User: How can an antibody grip a surface that mixes charged side chains, small nonpolar patches and exposed loop backbone? My target is ribosomal protein uL23 from Desulfurococcaceae.

Target: MVLRAHTSEKATKLMDEENTISVIVDRRATKHDIKRFFEETFKVKVVKIRVLITSRGEKKAYIKLAPGYNARELATKLGIV

Starting antibody Fv: VH: EVQLLESGPGLVKPSQTLSLTCTVSGGSVLNDDYYWSWIRQHPGKGLEWIGYIYNPDIKNYNPSLKSRVAMSVDTSKNQFSLTLSSVTAADTAVYYCARGDLDTKGFDIWGQGTLVTVSS VL: DIQMTQSPSSLSASVGDRVTIACRASQSISSYLNWYQQKPGKAPKLLIYAASNLQSGVPSRFSGSGSGTDFTLTISSVRPEDFATYFCQQQYMEPSTFGQGTKVDIK

The predicted pose of the binder on its target:
Amino acid sequence: MVLRAHTSEKATKLMDEENTISVIVDRRATKHDIKRFFEETFKVKVVKIRVLITSRGEKKAYIKLAPGYNARELATKLGIV
Amino acid sequence: EVQLLESGPGLVKPSQTLSLTCTVSGGSVLNDDYYWSWIRQHPGKGLEWIGYIYNPDIKNYNPSLKSRVAMSVDTSKNQFSLTLSSVTAADTAVYYCARGDLDTKGFDIWGQGTLVTVSS
Amino acid sequence: DIQMTQSPSSLSASVGDRVTIACRASQSISSYLNWYQQKPGKAPKLLIYAASNLQSGVPSRFSGSGSGTDFTLTISSVRPEDFATYFCQQQYMEPSTFGQGTKVDIK
């Protein structure tokens, strides 16, 4: 499901300002698959997911957590920060 | 312009259930950019977060109140509601409904507040 | 629960004074700290979100700073409409909690 962490200045800003974690996922994963995976694996609640395909053909997901959950804390569990 | 207005009885007897409704105007309770909260303010004291609901079905409550609190949304009336069971004098407070912004996480719109007194 | 402690509990200021209010969290809350203003008989009004971002429509004389456990709200030059009670709020983890408030009175 999750292939790797995505780290950048923009990813860090989204995490701190929009409670949103950025990851590279399996290209065939749907928003529903990603939501289910994150909620079951990390015991969080996901309110929104945005996806795009990068110029290199990778699927990037932006995962916004519910107000009671913390994107920076989740990023720490994933080894991003 | 989005506005919130609390409604419900101002006086409740001990052991009864307090019921409050927040009417949303100028916007939709189904707008998925926002979450909908209840906060109360005890006399002469600070603010206490009660819980929020994010439609369609995400609900989180303050653990200190969780056994007594329920929240719901009525989409046909564009309202969200709070019930608090088994009230005591300690539940006397001004009750606010508030809109939270999912990006900023702040409560950017509040109702005017309604005083609920629990008295025998 | 994360306890939010404000200091001072009250202060007096004259118009034009610089006012500084502190908020301390019992554990790190990163930058998930909001500031609200409340006047008597009114609902709180959001001033600052995410420690340092000014809410739309709030005058630039208000500013916020800090991260981790120590946060500050500053009013650079107090005006008559700024005499109110100010609350900090953490939204790092549930339950979201508020400081006890700081009352700013006219001197």
């Amino acid at each position: 499901m999750v292939l790797r962490a995505h780290t950048s200045e923009k990813a860090t800003k989204l995490m701190d300002e929009e409670n949103t974690i950025s990851v590279i996922v399996d290209r065939r994963a749907t928003k529903h698959d990603i939501k289910r995976f994150f909620e079951e694996t990390f015991k969080v609640k996901v309110v929104k997911i945005r996806v795009l395909i990068t110029s290199r053909g990778e699927k990037k997901a932006y995962i916004k957590l519910a107000p009671g959950y913390n994107a920076r804390e989740l990023a720490t569990k994933l080894g991003i920060v | 312009e989005v506005q919130l207005l609390e409604s419900g009885p101002g006086l409740v007897k001990p052991s009864q259930t307090l019921s409050l409704t927040c009417t949303v105007s100028g916007g939709s309770v189904l707008n998925d950019d926002y979450y909908w909260s209840w906060i109360r303010q005890h006399p002469g004291k600070g603010l206490e977060w009660i819980g929020y609901i994010y439609n369609p079905d995400i609900k989180n409550y303050n653990p200190s109140l969780k056994s007594r609190v329920a929240m719901s949304v009525d989409t046909s009336k564009n309202q969200f509601s709070l019930t608090l069971s088994s009230v005591t004098a300690a539940d006397t407070a001004v009750y606010y409904c508030a809109r939270g912004d999912l990006d900023t996480k702040g409560f950017d719109i509040w109702g005017q507040g309604t005083l609920v007194t629990v008295s025998s | 629960d994360i306890q939010m402690t404000q200091s001072p509990s009250s202060l007096s200021a004259s118009v034009g004074d610089r006012v500084t209010i502190a908020c301390r969290a019992s554990q790190s809350i990163s930058s998930y700290l909001n500031w609200y203003q409340q006047k008597p008989g009114k609902a709180p009004k959001l001033l600052i979100y995410a420690a340092s971002n000014l809410q739309s429509g709030v005058p630039s004389r208000f500013s916020g700073s800090g991260s981790g456990t120590d946060f500050t709200l500053t009013i650079s030059s107090v005006r008559p409409e700024d005499f109110a009670t100010y609350f900090c709020q953490q939204q790092y983890m549930e339950p979201s909690t508020f400081g006890q408030g700081t009352k700013v009175d006219i001197k």

Expert: It must pair charges and cover nonpolar patches without leaving buried polar groups unpartnered. In the starting design, the heavy chain meets target Lys45, Val47, Lys48, Lys64 and Pro67, while the light chain reaches Met15, Gly68 and Asn70. All structures and binding effects here come from computational prediction, not laboratory measurement. Numbering is sequential along each chain.

User: What do heavy Asp32Leu and Asp33Asn do? Both CDR-H1 aspartates form salt bridges with target Lys48, and Asp32 also packs against it.

Expert: The mutant is predicted to bind more weakly and has no reliable pose. Removing both negative charges beside a lysine may be responsible, though the two changes cannot be separated.

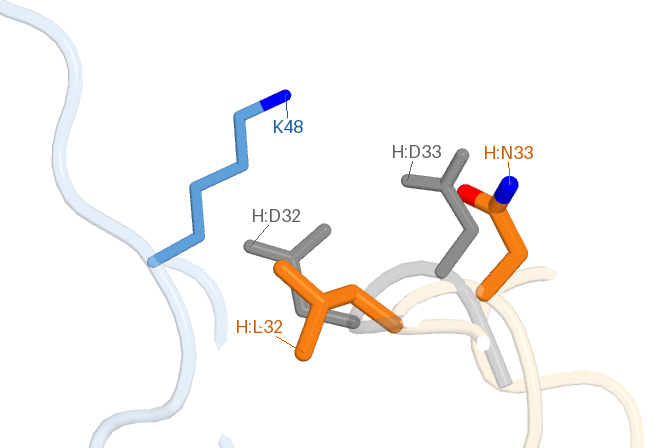
Heavy Asp32Leu and Asp33Asn near target Lys48, with old side chains gray, new ones orange and target residues blue. Only one of the repeated predictions is pictured each time, with dashes for its possible hydrogen bonds; some don't hold up in repeat predictions, and the text doesn't count them.

User: And heavy Asp33Tyr alone, replacing one partner of Lys48?

Expert: This is predicted to impair binding, with no dependable placement. Tyrosine's bulk may matter as much as the lost charge. The starting design remains the parent.

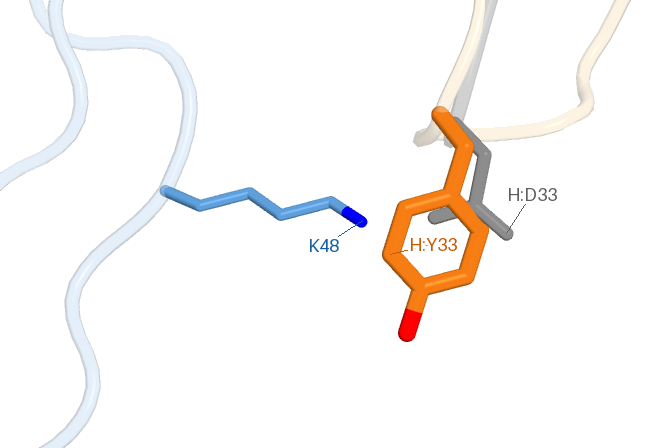
Heavy Asp33Tyr, overlaid on the parent's pose, near target Lys48.

User: What about heavy Lys105His with light Met93Leu? Lys105 in CDR-H3 packs on target Pro67 and hydrogen-bonds to its backbone; Met93 in CDR-L3 makes no consistent contact.

Expert: Together they are predicted to improve binding, giving a new parent. His105 rests against target Asn19, and Leu93 against Glu73. Light Tyr32 switches its hydrogen bond from the Met15 backbone to Asp16's, and light Glu94 gains a backbone bond with Gly68. Heavy Asp32 loses its salt bridge, while heavy Asp103 escapes a like-charge encounter with Glu18. Better packing may explain the gain, but neither change is isolated.

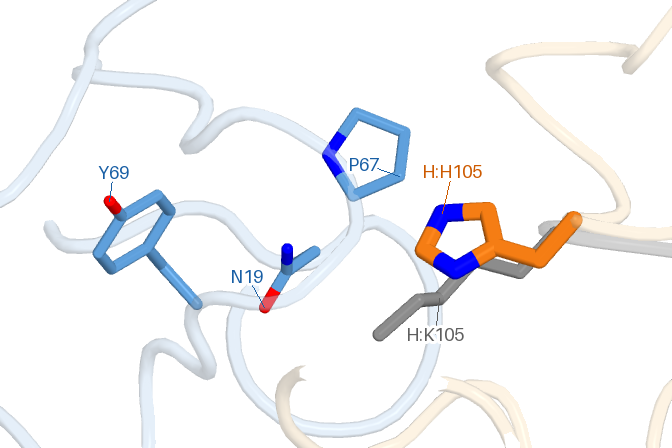
Heavy Lys105His with target Asn19, Pro67 and Tyr69.

User: Light Tyr92 in CDR-L3 packs against target Asn70 and Glu73, hydrogen-bonding to the latter. How does Tyr92Arg fare?

Expert: It is predicted to bind far more weakly, with no trustworthy pose. Arginine could pair with Glu73, but probably cannot replace the ring's packing, and target Arg72 may repel it.

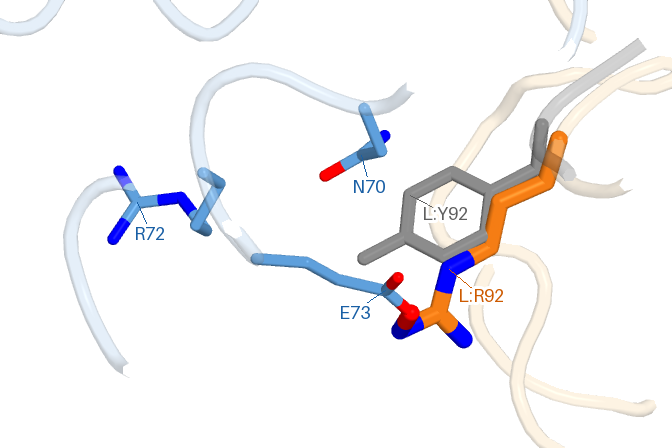
Light Tyr92Arg with target Asn70, Arg72 and Glu73.

User: Heavy Asn60 in CDR-H2 touches and hydrogen-bonds to target Lys45. What happens with Asn60Val?

Expert: Valine is predicted to impair binding severely, and the pose is uncertain. The hydrogen bond is no longer possible, but the trouble could instead be shape, since valine branches right beside the backbone.

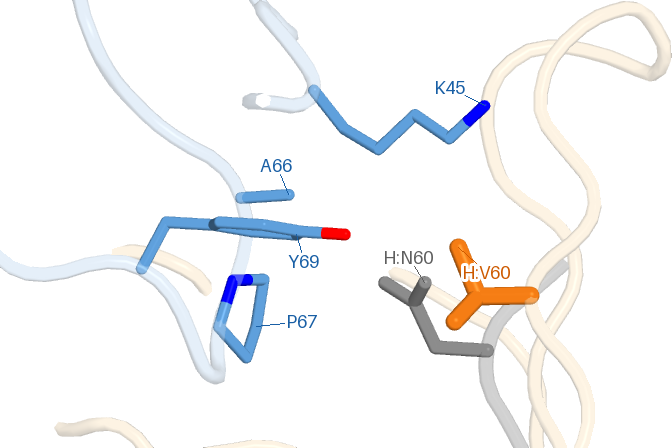
Heavy Asn60Val with target Lys45, Ala66, Pro67 and Tyr69.

User: Suppose heavy Asn60Trp replaces that Lys45 partner, alongside heavy Tyr54Trp, where the CDR-H2 tyrosine lies against target Val47?

Expert: That mutant is predicted to bind much more weakly and finds no clear pose. Two large rings may crowd the interface, though either could be responsible.

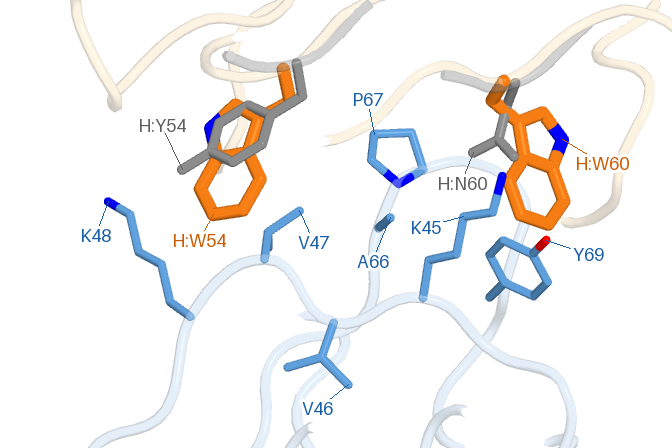
Heavy Tyr54Trp and Asn60Trp, overlaid on the parent's pose, near target Lys45, Val47 and Pro67.

User: How about heavy Asp32Trp and Leu102Tyr? Asp32 now only grazes target Lys48, while Leu102 in CDR-H3 contacts Val47 and Pro67.

Expert: The pair is predicted to impair binding greatly, leaving the placement unresolved. Leucine may fit that nonpolar patch better than a longer, flat ring, but tryptophan could also be at fault.

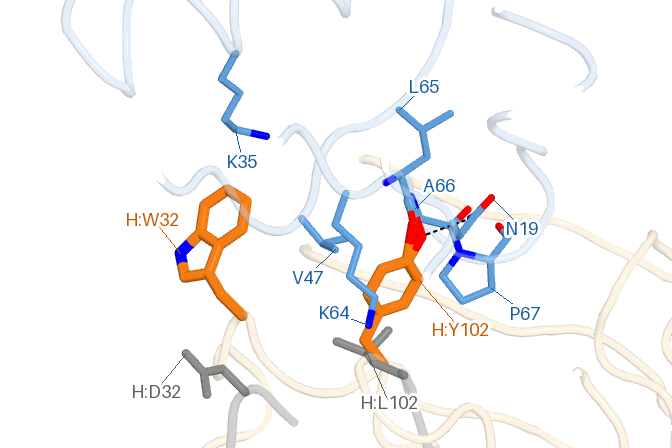
Heavy Leu102Tyr and Asp32Trp near target Lys35, Val47, Lys64 and Pro67.

User: What of heavy Asp33His with light Gln91Asp? Asp33 pairs with target Lys48, and Gln91 in CDR-L3 brushes Pro67.

Expert: Predicted binding is about unchanged, so the parent stays. His33 has no lasting contact, and Asp91 still only brushes Pro67. New hydrogen bonds join heavy Asn60 to the Pro67 backbone and light Tyr92 to Asn70. The Asp33 salt bridge therefore seems dispensable here, perhaps because these compensate.

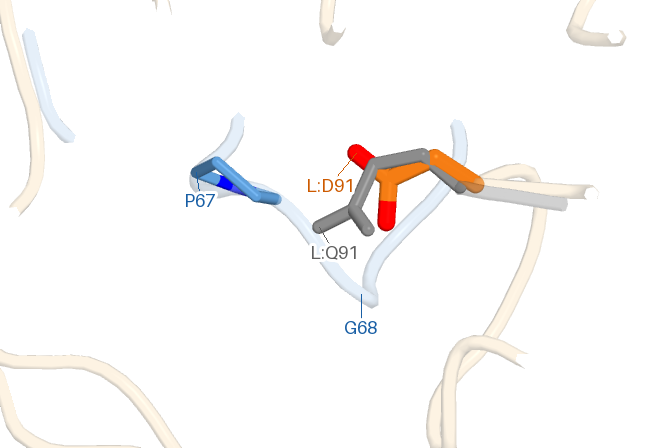
Light Gln91Asp with target Pro67 and Gly68.

User: And light Tyr32Leu with Tyr92Glu? Tyr32 in CDR-L1 hydrogen-bonds to the backbone of target Asp16 and Asn19; Tyr92 covers Asn70 and Glu73.

Expert: These are predicted to bind far more weakly, without a reliable pose. Leucine lacks the hydroxyl, and glutamate trades a ring for negative charge near Glu73. Either could hurt.

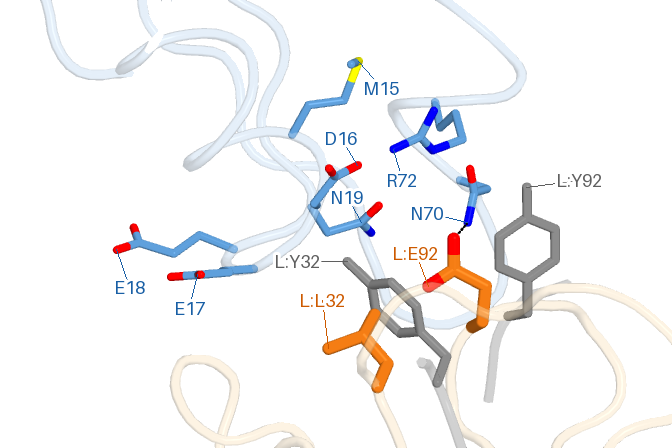
Light Tyr92Glu and Tyr32Leu near target Asp16, Asn19, Asn70 and Arg72.

User: Heavy Tyr35 in CDR-H1 lies against target Pro67. What does Tyr35Ile do?

Expert: It is predicted to impair binding sharply, and no pose is convincing. Aromatic faces stack well on proline, so being nonpolar is probably not enough here.

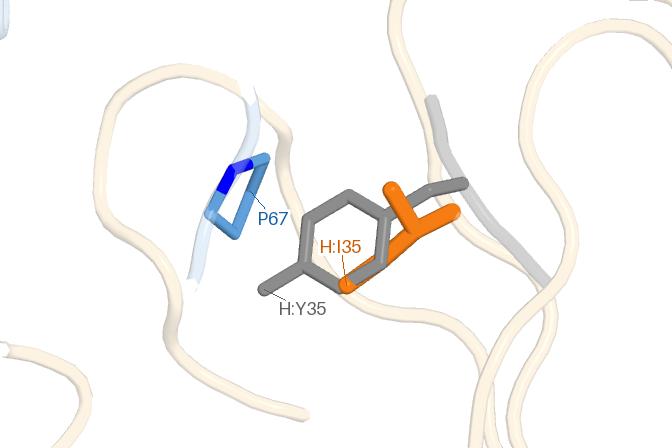
Heavy Tyr35Ile with target Pro67.

User: What if heavy Tyr35Arg and light Tyr92Lys replace the rings on Pro67 and on Asn70 and Glu73?

Expert: The mutant is predicted to bind much more weakly, with its position undetermined. The changes are not separable, but the result fits both sites preferring rings to flexible, charged chains.

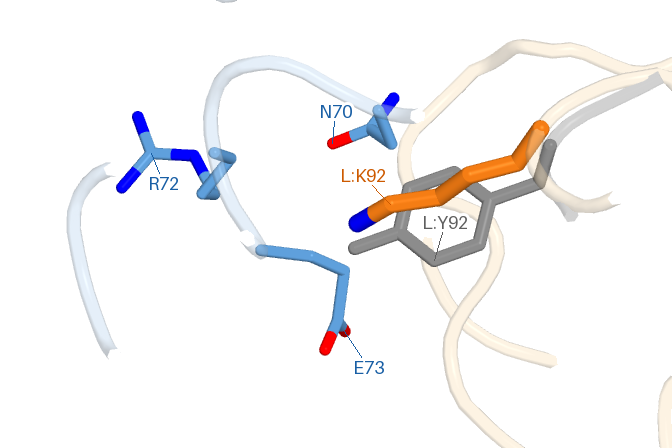
Light Tyr92Lys, overlaid on the parent's pose, with target Asn70, Arg72 and Glu73.

User: How does heavy Asn60Leu do in place of the hydrogen bond to target Lys45?

Expert: Leucine is predicted to bind more tightly, and this becomes the parent. It packs against target Tyr69. Hydrogen bonds also appear from the heavy Leu102 backbone to Lys64, light Tyr32 to the Met15 backbone, and light Tyr92 to Asn70. Shape seems to matter more than the Lys45 bond: leucine branches where asparagine does, whereas valine branches earlier and tryptophan is much larger.

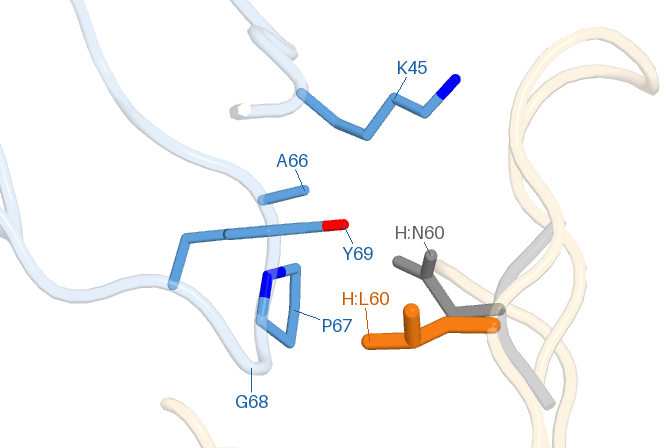
Heavy Asn60Leu with target Lys45, Pro67 and Tyr69.

User: Heavy Gly106 in CDR-H3 has no regular target contact. What about Gly106Ala?

Expert: This change is predicted to improve binding and is kept. Alanine makes no steady contact either, so contacts do not explain it. It might stiffen the loop in a useful shape.

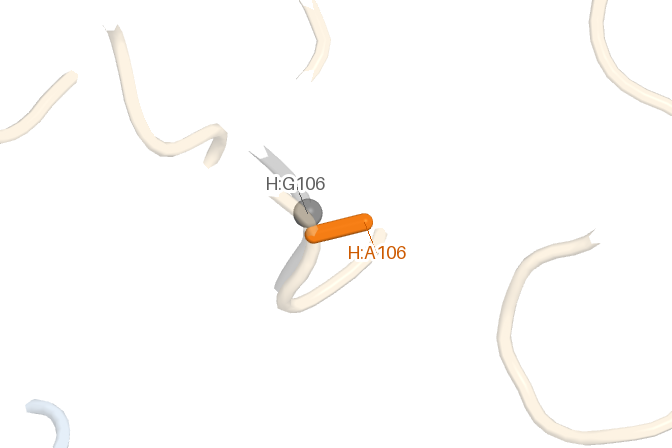
Heavy Gly106Ala, with no target residue close enough to draw.

User: And light Ser30Thr with Glu94Gly? Ser30 in CDR-L1 skims target Asp16 and Arg72. Glu94 in CDR-L3 packs on Gly68, and their backbones hydrogen-bond.

Expert: The combination is predicted to bind more tightly and is carried forward. Thr30 only skims Arg72, while Gly94 keeps the backbone bond, which needs no side chain. Heavy Asp32 regains its packing and salt bridge with Lys48 and adds a backbone hydrogen bond. Meanwhile, Leu60's Tyr69 contact and the bonds from Leu102 to Lys64 and light Tyr32 to Met15 disappear. A small resettling may explain the gain; neither change can be credited alone.

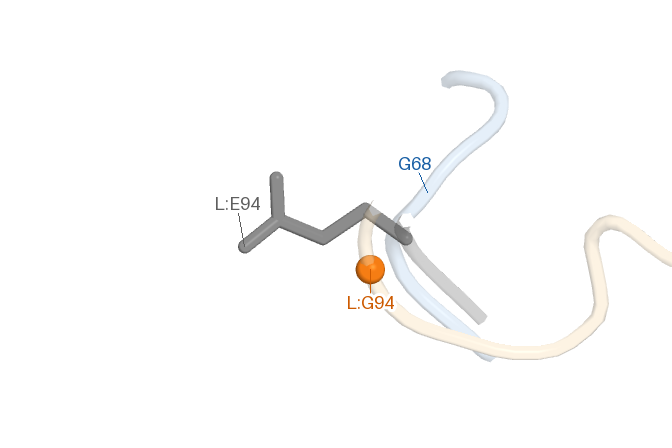
Light Glu94Gly with target Gly68.

User: Heavy Tyr52 in CDR-H2 packs on target Pro67 and hydrogen-bonds to its backbone. What does Tyr52Val do?

Expert: It is predicted to impair binding greatly, so the parent stands. Val52 has no stable contact, and the antibody shifts: heavy Asp32 leaves Lys48 for salt bridges with Lys35 and Lys45, and heavy Tyr54 comes to rest on Lys45. The ring and hydroxyl probably help fix the antibody's position.

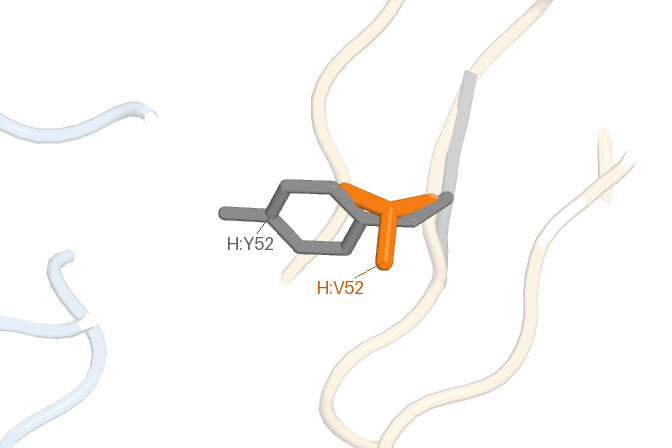
Heavy Tyr52Val with the parent overlaid on the new pose and no target residue close enough to draw.

User: Which design is best overall?

Expert: The one carrying heavy Asn60Leu, Lys105His and Gly106Ala with light Ser30Thr, Met93Leu and Glu94Gly. It is predicted to bind far more tightly than the start, with a confidently modelled interface.

Final sequences: VH: EVQLLESGPGLVKPSQTLSLTCTVSGGSVLNDDYYWSWIRQHPGKGLEWIGYIYNPDIKLYNPSLKSRVAMSVDTSKNQFSLTLSSVTAADTAVYYCARGDLDTHAFDIWGQGTLVTVSS VL: DIQMTQSPSSLSASVGDRVTIACRASQSITSYLNWYQQKPGKAPKLLIYAASNLQSGVPSRFSGSGSGTDFTLTISSVRPEDFATYFCQQQYLGPSTFGQGTKVDIK

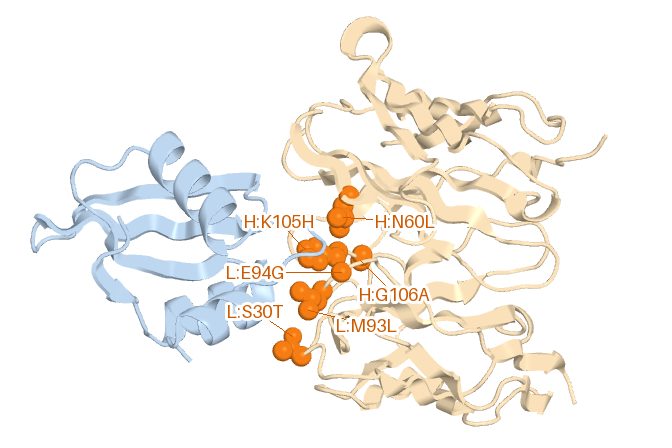
The final complex, with the target pale blue, the antibody pale orange and changed side chains as orange spheres.

User: What does this target want from a binder?

Expert: The predictions favor enclosing target Pro67 with heavy Tyr35 and Tyr52, supported by His105 and Leu102, with Leu102 and Tyr54 covering Val47. On the light chain, they favor an aromatic hydrogen-bonder at 92 against Asn70 and Glu73, leucine beside it, and backbone pairing from 94 to Gly68. Light Tyr32 bonds to the Asn19 backbone.

Heavy Asp32 and Asp33 complement Lys48, although the latter looks less essential, and heavy Asp103 pairs with Lys64 despite lying near Glu18 again. Leucine suits heavy 60, and alanine heavy 106.

The predictions disfavor replacing heavy Tyr35, heavy Tyr52 or light Tyr92 with the aliphatic or charged residues tried, placing valine at heavy 60, swapping both CDR-H1 aspartates for neutral residues, or introducing bulky rings in pairs.